# Shaping a minibinder along a strand of a bacterial protein

A valine stands in a loop just beyond a strand of the target, a bacterial helix-turn-helix domain-containing protein, and the starting 72-residue minibinder gathered around it. The structures and binding outcomes described here all came from computer prediction, not from measurement.

Target sequence: MEIDKIIADNLKRIREQKNLSLSQLSEKTGLSKVMLSQLEKGGSNPTINNIWKIANALDISYTALLDSTGSSAAVIERAQLSPQSSEDGHYRVLCYYASSAERSFEWFQMELDANCGYISVGHRSRALEYLIVQSGVLQIETHGQRYILRSGDAISFQASEPHIYSNLGETIVLANIINYYPV

Starting binder: MSEEDEEREERGARAALEMFRRHRVRPPRPSGGFLSATISGKRWRELQEAFRKHGVDMARVLAKALRLLAEE

Predicted complex (target, then binder):
Amino acid sequence: MEIDKIIADNLKRIREQKNLSLSQLSEKTGLSKVMLSQLEKGGSNPTINNIWKIANALDISYTALLDSTGSSAAVIERAQLSPQSSEDGHYRVLCYYASSAERSFEWFQMELDANCGYISVGHRSRALEYLIVQSGVLQIETHGQRYILRSGDAISFQASEPHIYSNLGETIVLANIINYYPV
Amino acid sequence: MSEEDEEREERGARAALEMFRRHRVRPPRPSGGFLSATISGKRWRELQEAFRKHGVDMARVLAKALRLLAEE
């Protein structure tokens, strides 16, 4: 994707998100309305100074105008993910989304074999875990309580606290886990 | 928590620690500040049976045992 189109798409999206007209942005940046219109159409390559003026006026980082990932869908193919397993191989996780400076959560699919328990001492960070059972029957123990979840059931709890997943059934449990890290 | 509850948890943690050692349960080296382990089959059923009847917070007791094991 060419840089002119990336800037054009980002500029239009962010300007509209902040409810600014081209005239208002022209006033805030000191750039002509014609120039801003041409930038949003992808018809010009702005100078580095013009990008700085636009970023400052929009109260965003310089790189936000150059980021191509914020405007398009991305498919993650499960077959291309590498599972990470427990030592005995009975608990496996597939990471769909890792946490980062730009993402306050992570998303895993977990697999737990029949007649297995997974014991966690808890995360040091203050993580909230959101879990939904895709198939099978999962028991979760935390705060001295037991919760039984069937396919389609969900739970949230403090992942910083000790917790146990148990598969007391005869089939593999599949579940999706989002760990959210509050700021 | 009462003194009696603390004593039950301590005995449970010591028993779980010995079971972890006997079956060579080892958590991964800590990275990012968390520990975990899996237990399966007959060992898992026996552990659950031992704890089922006593109202002990099994997650807390087993987490304590894992922390002790990791400190060796």
């Amino acid at each position: 994707m060419e840089i002119d189109k990336i800037i054009a798409d980002n500029l239009k999206r962010i300007r509209e998100q902040k409810n600014l007209s081209l005239s208002q942005l022209s006033e805030k940046t000191g750039l002509s309305k014609v120039m801003l219109s041409q930038l949003e159409k992808g018809g010009s390559n702005p100078t580095i100074n013009n990008i700085w003026k636009i970023a400052n006026a929009l109260d965003i980082s310089y790189t936000a105008l150059l980021d191509s990932t914020g405007s398009s869908a991305a498919v993650i193919e499960r077959a291309q993910l590498s599972p990470q397993s427990s030592e005995d191989g009975h608990y496996r996780v597939l990471c769909y989304y890792a946490s980062s400076a730009e993402r306050s959560f992570e998303w895993f699919q977990m697999e737990l074999d029949a007649n297995c328990g997974y014991i966690s001492v808890g995360h040091r960070s203050r993580a909230l875990e959101y879990l939904i059972v895709q198939s099978g029957v999962l028991q979760i123990e935390t705060h001295g309580q037991r919760y039984i979840l069937r396919s389609g059931d969900a739970i949230s709890f403090q992942a910083s606290e000790p917790h146990i997943y148990s598969n007391l059934g005869e089939t593999i449990v599949l579940a999706n886990i989002i760990n959210y890290y509050p700021v | 928590m009462s003194e009696e509850d603390e004593e039950r948890e301590e005995r449970g943690a010591r028993a779980a620690l010995e079971m972890f050692r006997r079956h060579r349960v080892r958590p991964p080296r800590p990275s990012g500040g968390f520990l975990s382990a899996t237990i399966s089959g007959k060992r898992w059923r026996e552990l659950q049976e031992a704890f089922r009847k006593h109202g002990v917070d099994m997650a807390r007791v087993l987490a304590k045992a894992l922390r002790l094991l990791a400190e060796e």

That valine was target V121. Binder residues 35 to 41 ran alongside the target, making backbone hydrogen bonds to V121, I119, G117 and N115, while the binder's third helix lay over I119, V121, P162 and I164. Throughout, residues numbered 85 and above are the target's, and lower numbers are the binder's. Each design was made from, and compared with, the best one so far, called the working design.

## L35->Q + S36->E

L35 rested on target V121 and hydrogen-bonded to its backbone, while S36 touched and hydrogen-bonded to Y118. The mutations were predicted to make the binder bind worse and were dropped. No reliable pose emerged, though a polar glutamine would plausibly cover a valine less well than leucine did.

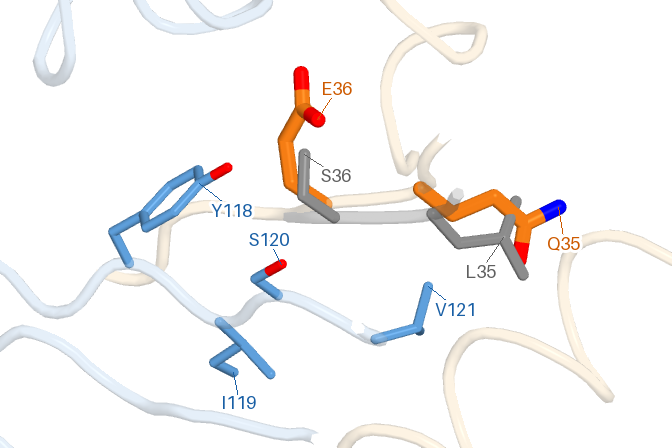
L35->Q + S36->E is shown beside target Y118, I119, S120 and V121, with old side chains gray, new ones orange and target residues blue. Only one of the repeated predictions is pictured each time, with dashes for its possible hydrogen bonds; only those that persist from model to model count as bonds in the text.

## L35->F + D57->N + M58->I + L66->S

L35 lay against target V121, D57 hydrogen-bonded to the G144 backbone, M58 touched I164, and L66 covered I119 and V121. With these mutations applied, predicted binding was sharply reduced, and the starting design stayed. The binder could not be placed with confidence. Serine at 66 would remove hydrophobic cover, but any of the changes could have contributed.

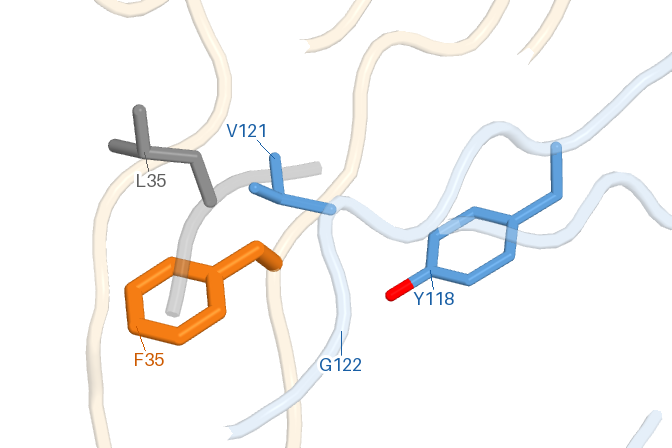
L35->F is shown with target Y118, V121 and G122.

## F34->D + I39->V

F34 leaned on target H123, and I39 touched I119 while pairing with the G117 backbone. The modeled complex suggested tighter binding, and this became the working design. D34 sat against G122 and H123, hydrogen-bonding to H123 and the R124 backbone. V39 kept the backbone pairing but lost the I119 contact. A polar side chain may suit this loop better than a ring, although neither mutation was tried alone.

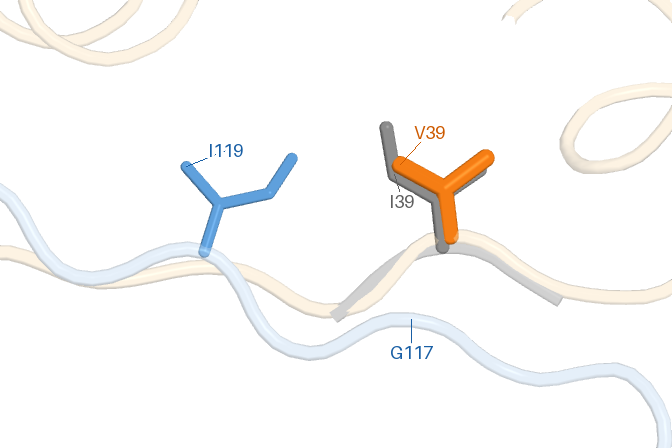
I39->V is shown with target G117 and I119.

## R26->I + A63->M

R26 formed a salt bridge with target E87, and A63 nestled against V121 and P162. Owing to these mutations, the predicted complex weakened greatly, so both were discarded. There was no dependable pose to inspect. Isoleucine cannot form a salt bridge, and methionine may have been too large for alanine's place.

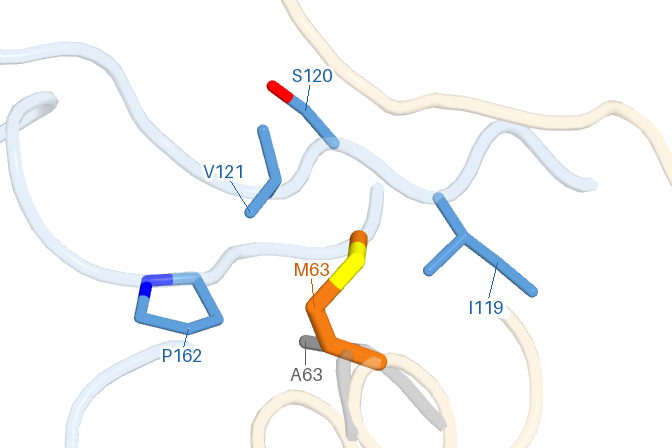
A63->M is shown with target I119, S120, V121 and P162.

## A37->Y + T38->L

A37 paired with the backbone of target I119, while T38 hydrogen-bonded to D88 and touched Y118. This variant was predicted to be a far weaker binder than the working design and was set aside. Y37 kept the backbone bond, and L38 lay against H90, Y91 and C116. Leucine has no hydroxyl to offer D88, and the tyrosine ring may also have crowded the paired strands.

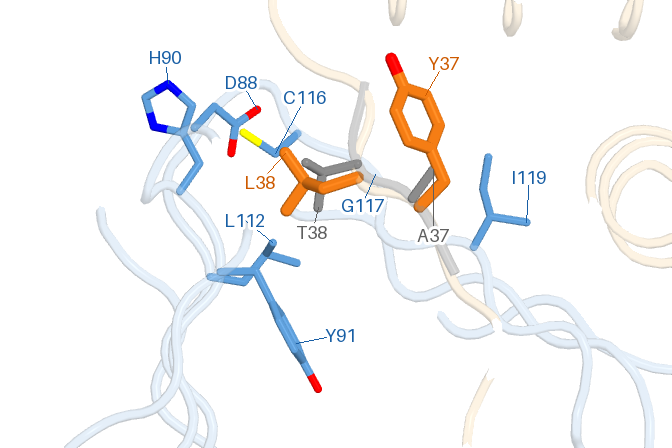
A37->Y + T38->L is shown with target D88, H90, Y91, C116, G117 and I119.

## L35->V + K42->E + R43->A + Q48->L

L35 sat on target V121. In the second helix, K42 and R43 had no lasting target contact, and Q48 only grazed S166. The mutations made the binder bind better in the prediction, and all were carried forward. V35 kept leucine's contacts, the other new residues made no steady ones, and binder F20 now reached I119. A subtle repositioning may have helped, but the contacts did not identify the responsible mutation.

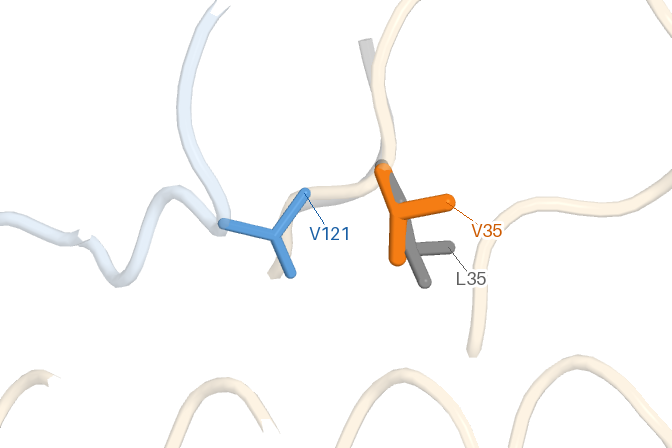
L35->V is shown with target V121.

## S40->A + A63->E

S40 touched target H90 and C116, and A63 lay against V121 and P162. With the pair applied, computed binding fell steeply, and neither was kept. A40 retained serine's contacts, but E63 lost P162. Binder F20 also left I119, R67 left V121, and W44 lost its hydrogen bond to the C116 backbone. A long, charged side chain on this nonpolar patch seemed the likelier culprit.

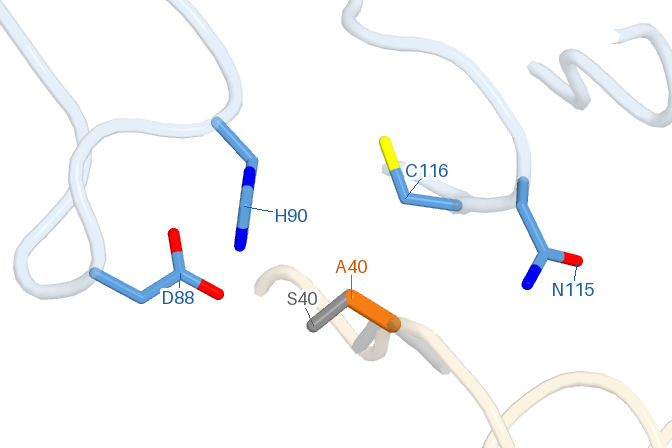
S40->A is shown with target D88, H90, N115 and C116.

## F51->E + A59->V

F51 only brushed target R146, whereas A59 fitted against E141, P162, H163 and I164. The model suggested much looser binding, so the working design stood. E51 brought a negative charge near E141, and V59 lost H163. Binder D57 lost its bond to G144, and W44 shifted from I164 toward N115. Charge repulsion, extra bulk beneath the helix, or both could account for this.

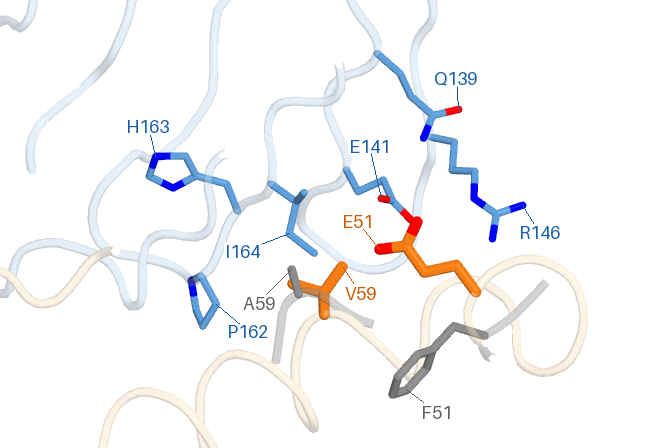
F51->E + A59->V is shown with target Q139, E141, R146, P162, H163 and I164.

## S40->D + L62->K

S40 adjoined target H90 and C116, and L62 rested on I119. The modeled complex weakened severely with these mutations, and they were rejected. Its pose was uncertain. Lysine would put a charge on a hydrophobic contact, and aspartate would sit near the acidic D88, so either may have been costly.

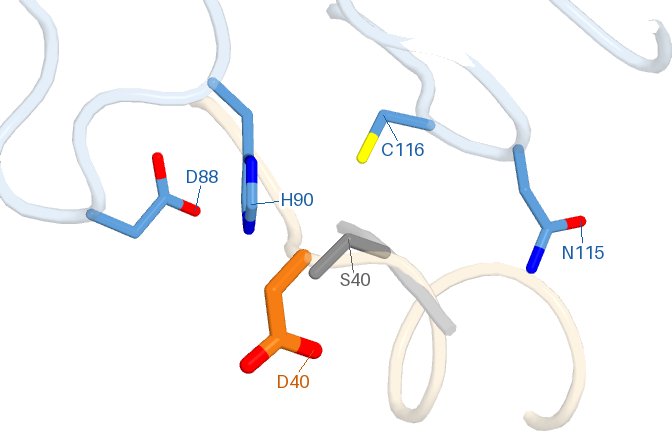
S40->D is shown with target D88, H90, N115 and C116.

## S40->T + R67->H

S40 touched target H90 and C116, while R67 lay on V121 and hydrogen-bonded to its backbone. The variant was a weaker predicted binder than the working design and was not retained. T40 kept serine's contacts, and H67 still touched V121 but without the hydrogen bond, perhaps for lack of reach. Binder T38 gained a bond to D88, while W44 lost its bond to C116.

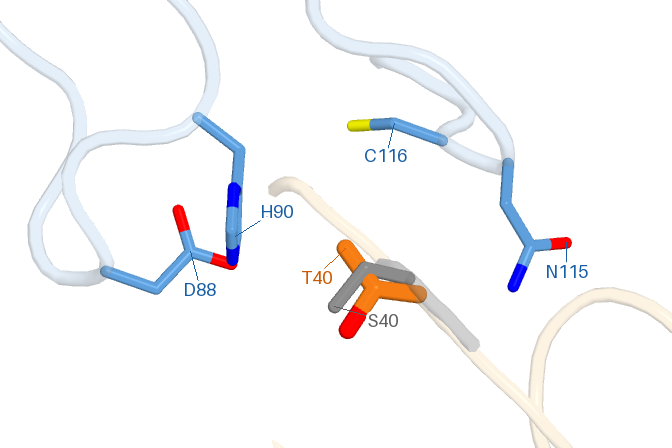
S40->T is shown with target D88, H90, N115 and C116.

## A37->Q + A63->P

A37 paired with the target I119 backbone, and A63 faced V121 and P162. These mutations were computed to make binding far worse and went no further. No trustworthy pose resulted. Proline lacks the amide hydrogen that a helix needs and may have distorted the third helix, while glutamine added bulk to the strand.

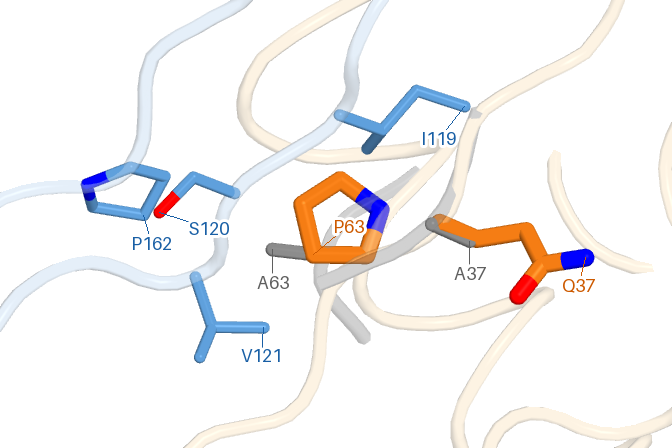
A37->Q + A63->P is shown with target I119, S120, V121 and P162.

## V35->L + R45->I

V35 touched target V121 and bonded to its backbone, while R45 skimmed N115. With both mutations applied, predicted binding was roughly maintained, and the working design stayed in place. L35 reproduced valine's contacts, and I45 merely grazed L168. Binder W44 traded its C116 hydrogen bond for one to S166 and reached I119. Position 35 appeared to accept either aliphatic residue.

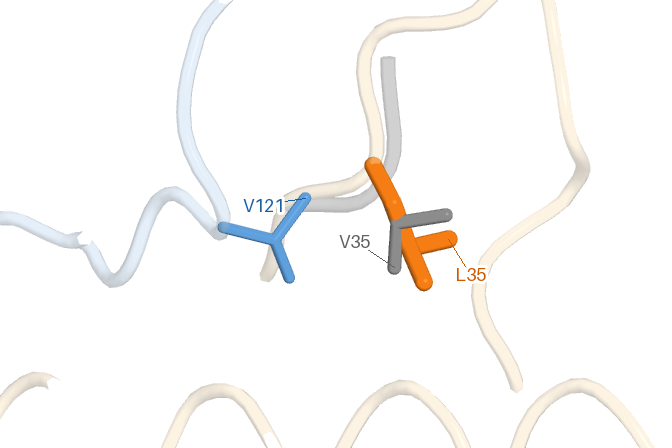
V35->L is shown with target V121.

## D34->S + L66->M

D34 touched and hydrogen-bonded to target H123, and L66 lay on V121. The modeled complex pointed to looser binding, and the pair was dropped. S34 bonded to the G122 backbone instead of H123. M66 reached I119 as well as V121, but binder F20 lost I119 and W44 lost its C116 bond. Aspartate's hold on H123 may have mattered, or methionine may have displaced F20.

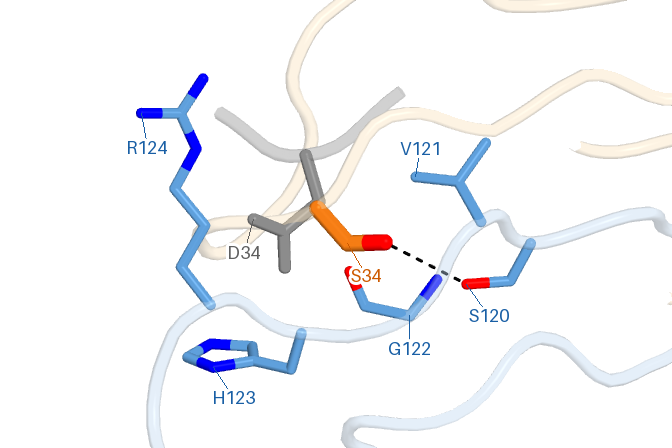
D34->S is shown with target S120, V121, G122, H123 and R124.

## V39->T + D57->H

V39 paired with the target G117 backbone. D57 touched G144 and bonded to its backbone, despite lying near the like-charged E141. Owing to these mutations, the complex was expected to weaken greatly, and neither was adopted. The pose was unresolved. Threonine would add polarity near I119, and histidine might not preserve the G144 bond.

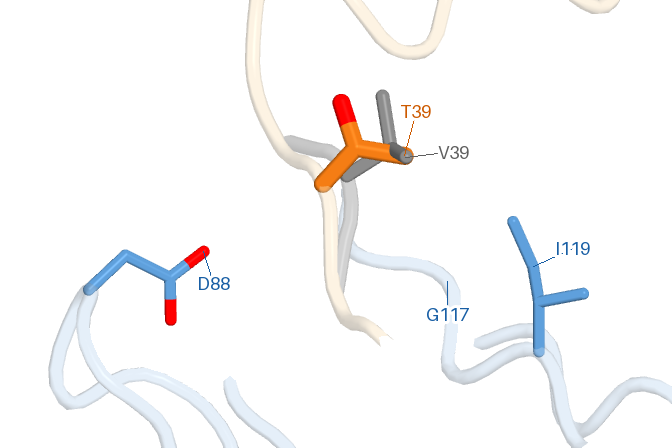
V39->T is shown with target D88, G117 and I119.

## A37->F + S40->Q

A37 hydrogen-bonded to the target I119 backbone, and S40 touched H90 and C116. This variant was modeled as a much weaker binder and was discarded. F37 added side-chain contact with I119, and Q40 bonded to H90 but left C116. Binder F20 lost I119, R26 lost E87, and W44 lost its C116 bond. The larger side chains may have made their contacts by disturbing the wider fit.

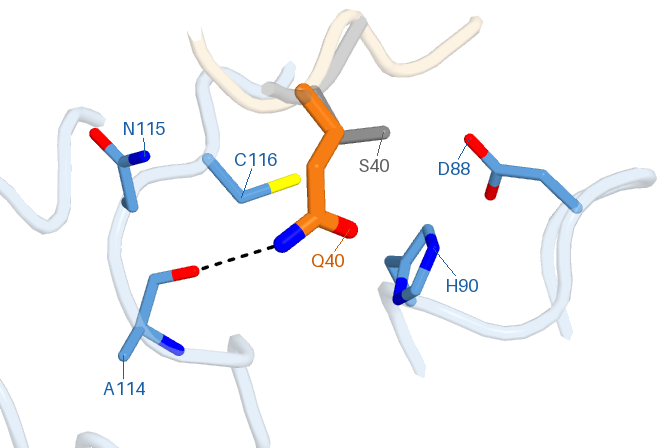
S40->Q is shown with target D88, H90, A114, N115 and C116.

## P28->R + W44->A

P28 had no persistent target contact. W44 lay across C116, G117, I164 and S166 and hydrogen-bonded to the C116 backbone. The mutations were predicted to make the binder bind better, and this became the working design. R28 only brushed S85 and S86, and A44 scarcely reached N115 and C116. Binder T38 switched its hydrogen bond from S86 to D88 and gained Y91, while S40 eased off C116. Removing the large ring may have let the strand settle, but the contacts did not clearly explain the gain.

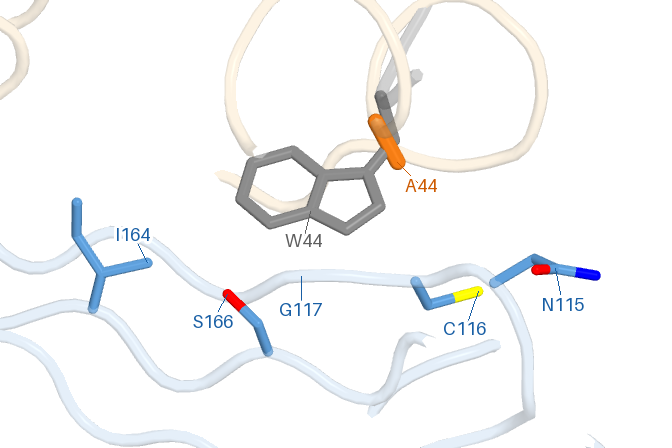
W44->A is shown with target N115, C116, G117, I164 and S166.

## S40->E + A59->G

S40 now lightly touched target D88, H90, N115 and C116, while A59 sat on P162 and I164. With these mutations applied, predicted binding dropped sharply, and both were rejected. No convincing pose was found. Glutamate could repel D88, and glycine would remove a contacting methyl group while making the helix less stable.

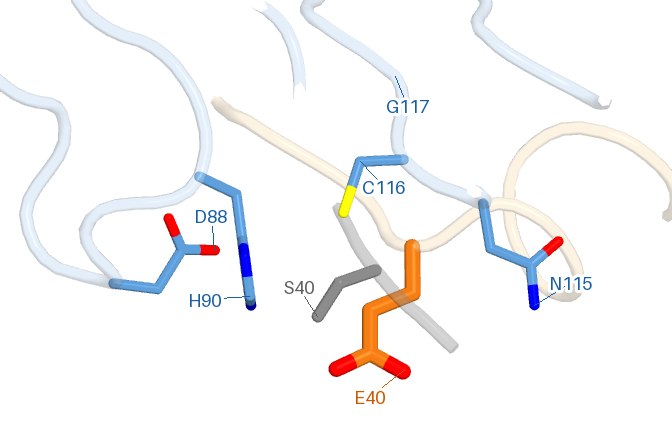
S40->E is shown with target D88, H90, N115, C116 and G117.

## R26->K + G32->D

R26 rested against target E87, and G32 just reached R124. The model suggested essentially unchanged binding, so the working design was retained. K26 formed a salt bridge with E87. The D32 backbone hydrogen-bonded to R124, while binder D34 lost its bond to that residue's backbone, so gains and losses may have canceled.

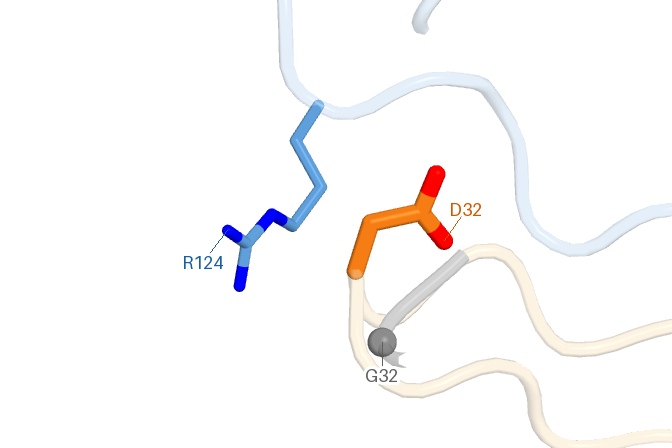
G32->D is shown with target R124.

## The final design

The best design carried P28->R + F34->D + L35->V + I39->V + K42->E + R43->A + W44->A + Q48->L. It was predicted to bind far better than the starting design, with a confidently modeled interface.

Final binder: MSEEDEEREERGARAALEMFRRHRVRPRRPSGGDVSATVSGEAARELLEAFRKHGVDMARVLAKALRLLAEE

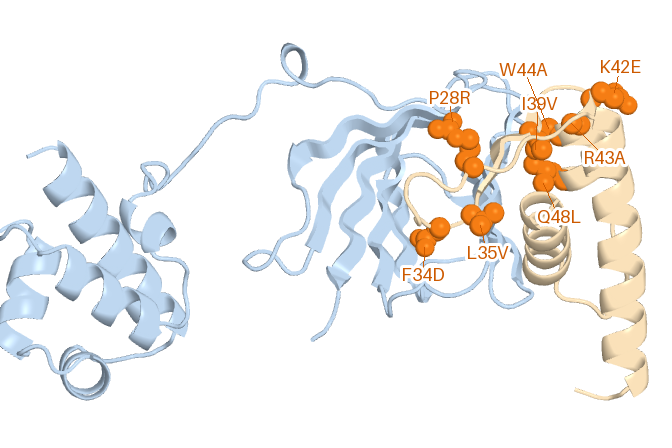
The whole final complex is shown with the target pale blue, the binder pale orange and side chains that differ from the start as orange spheres.

## What this target wants from a binder

The predictions favored an extended segment pairing binder positions 35, 37, 39 and 41 with the backbone of target V121, I119, G117 and N115. Along it, they preferred valine or leucine at 35, alanine at 37, a nonpolar valine at 39 and serine at 40. Polar partners suited the flanks: D34 for H123 and the R124 backbone, T38 for D88, D57 for the G144 backbone, and arginine or lysine at 26 for E87.

They also favored hydrophobic cover over target I119, V121, P162 and I164, supplied by F20, L62 and L66 together with small alanines at 59 and 63. R67 added a hydrogen bond to the V121 backbone. Tryptophan at 44 was dispensable despite its broad contact.

The models argued against bulk at 37, 59 or 63, glycine or proline in the third helix, charges on the hydrophobic patch, and new acidic residues near target D88 or E141. Because mutations always came in groups, each of these preferences remains an inference.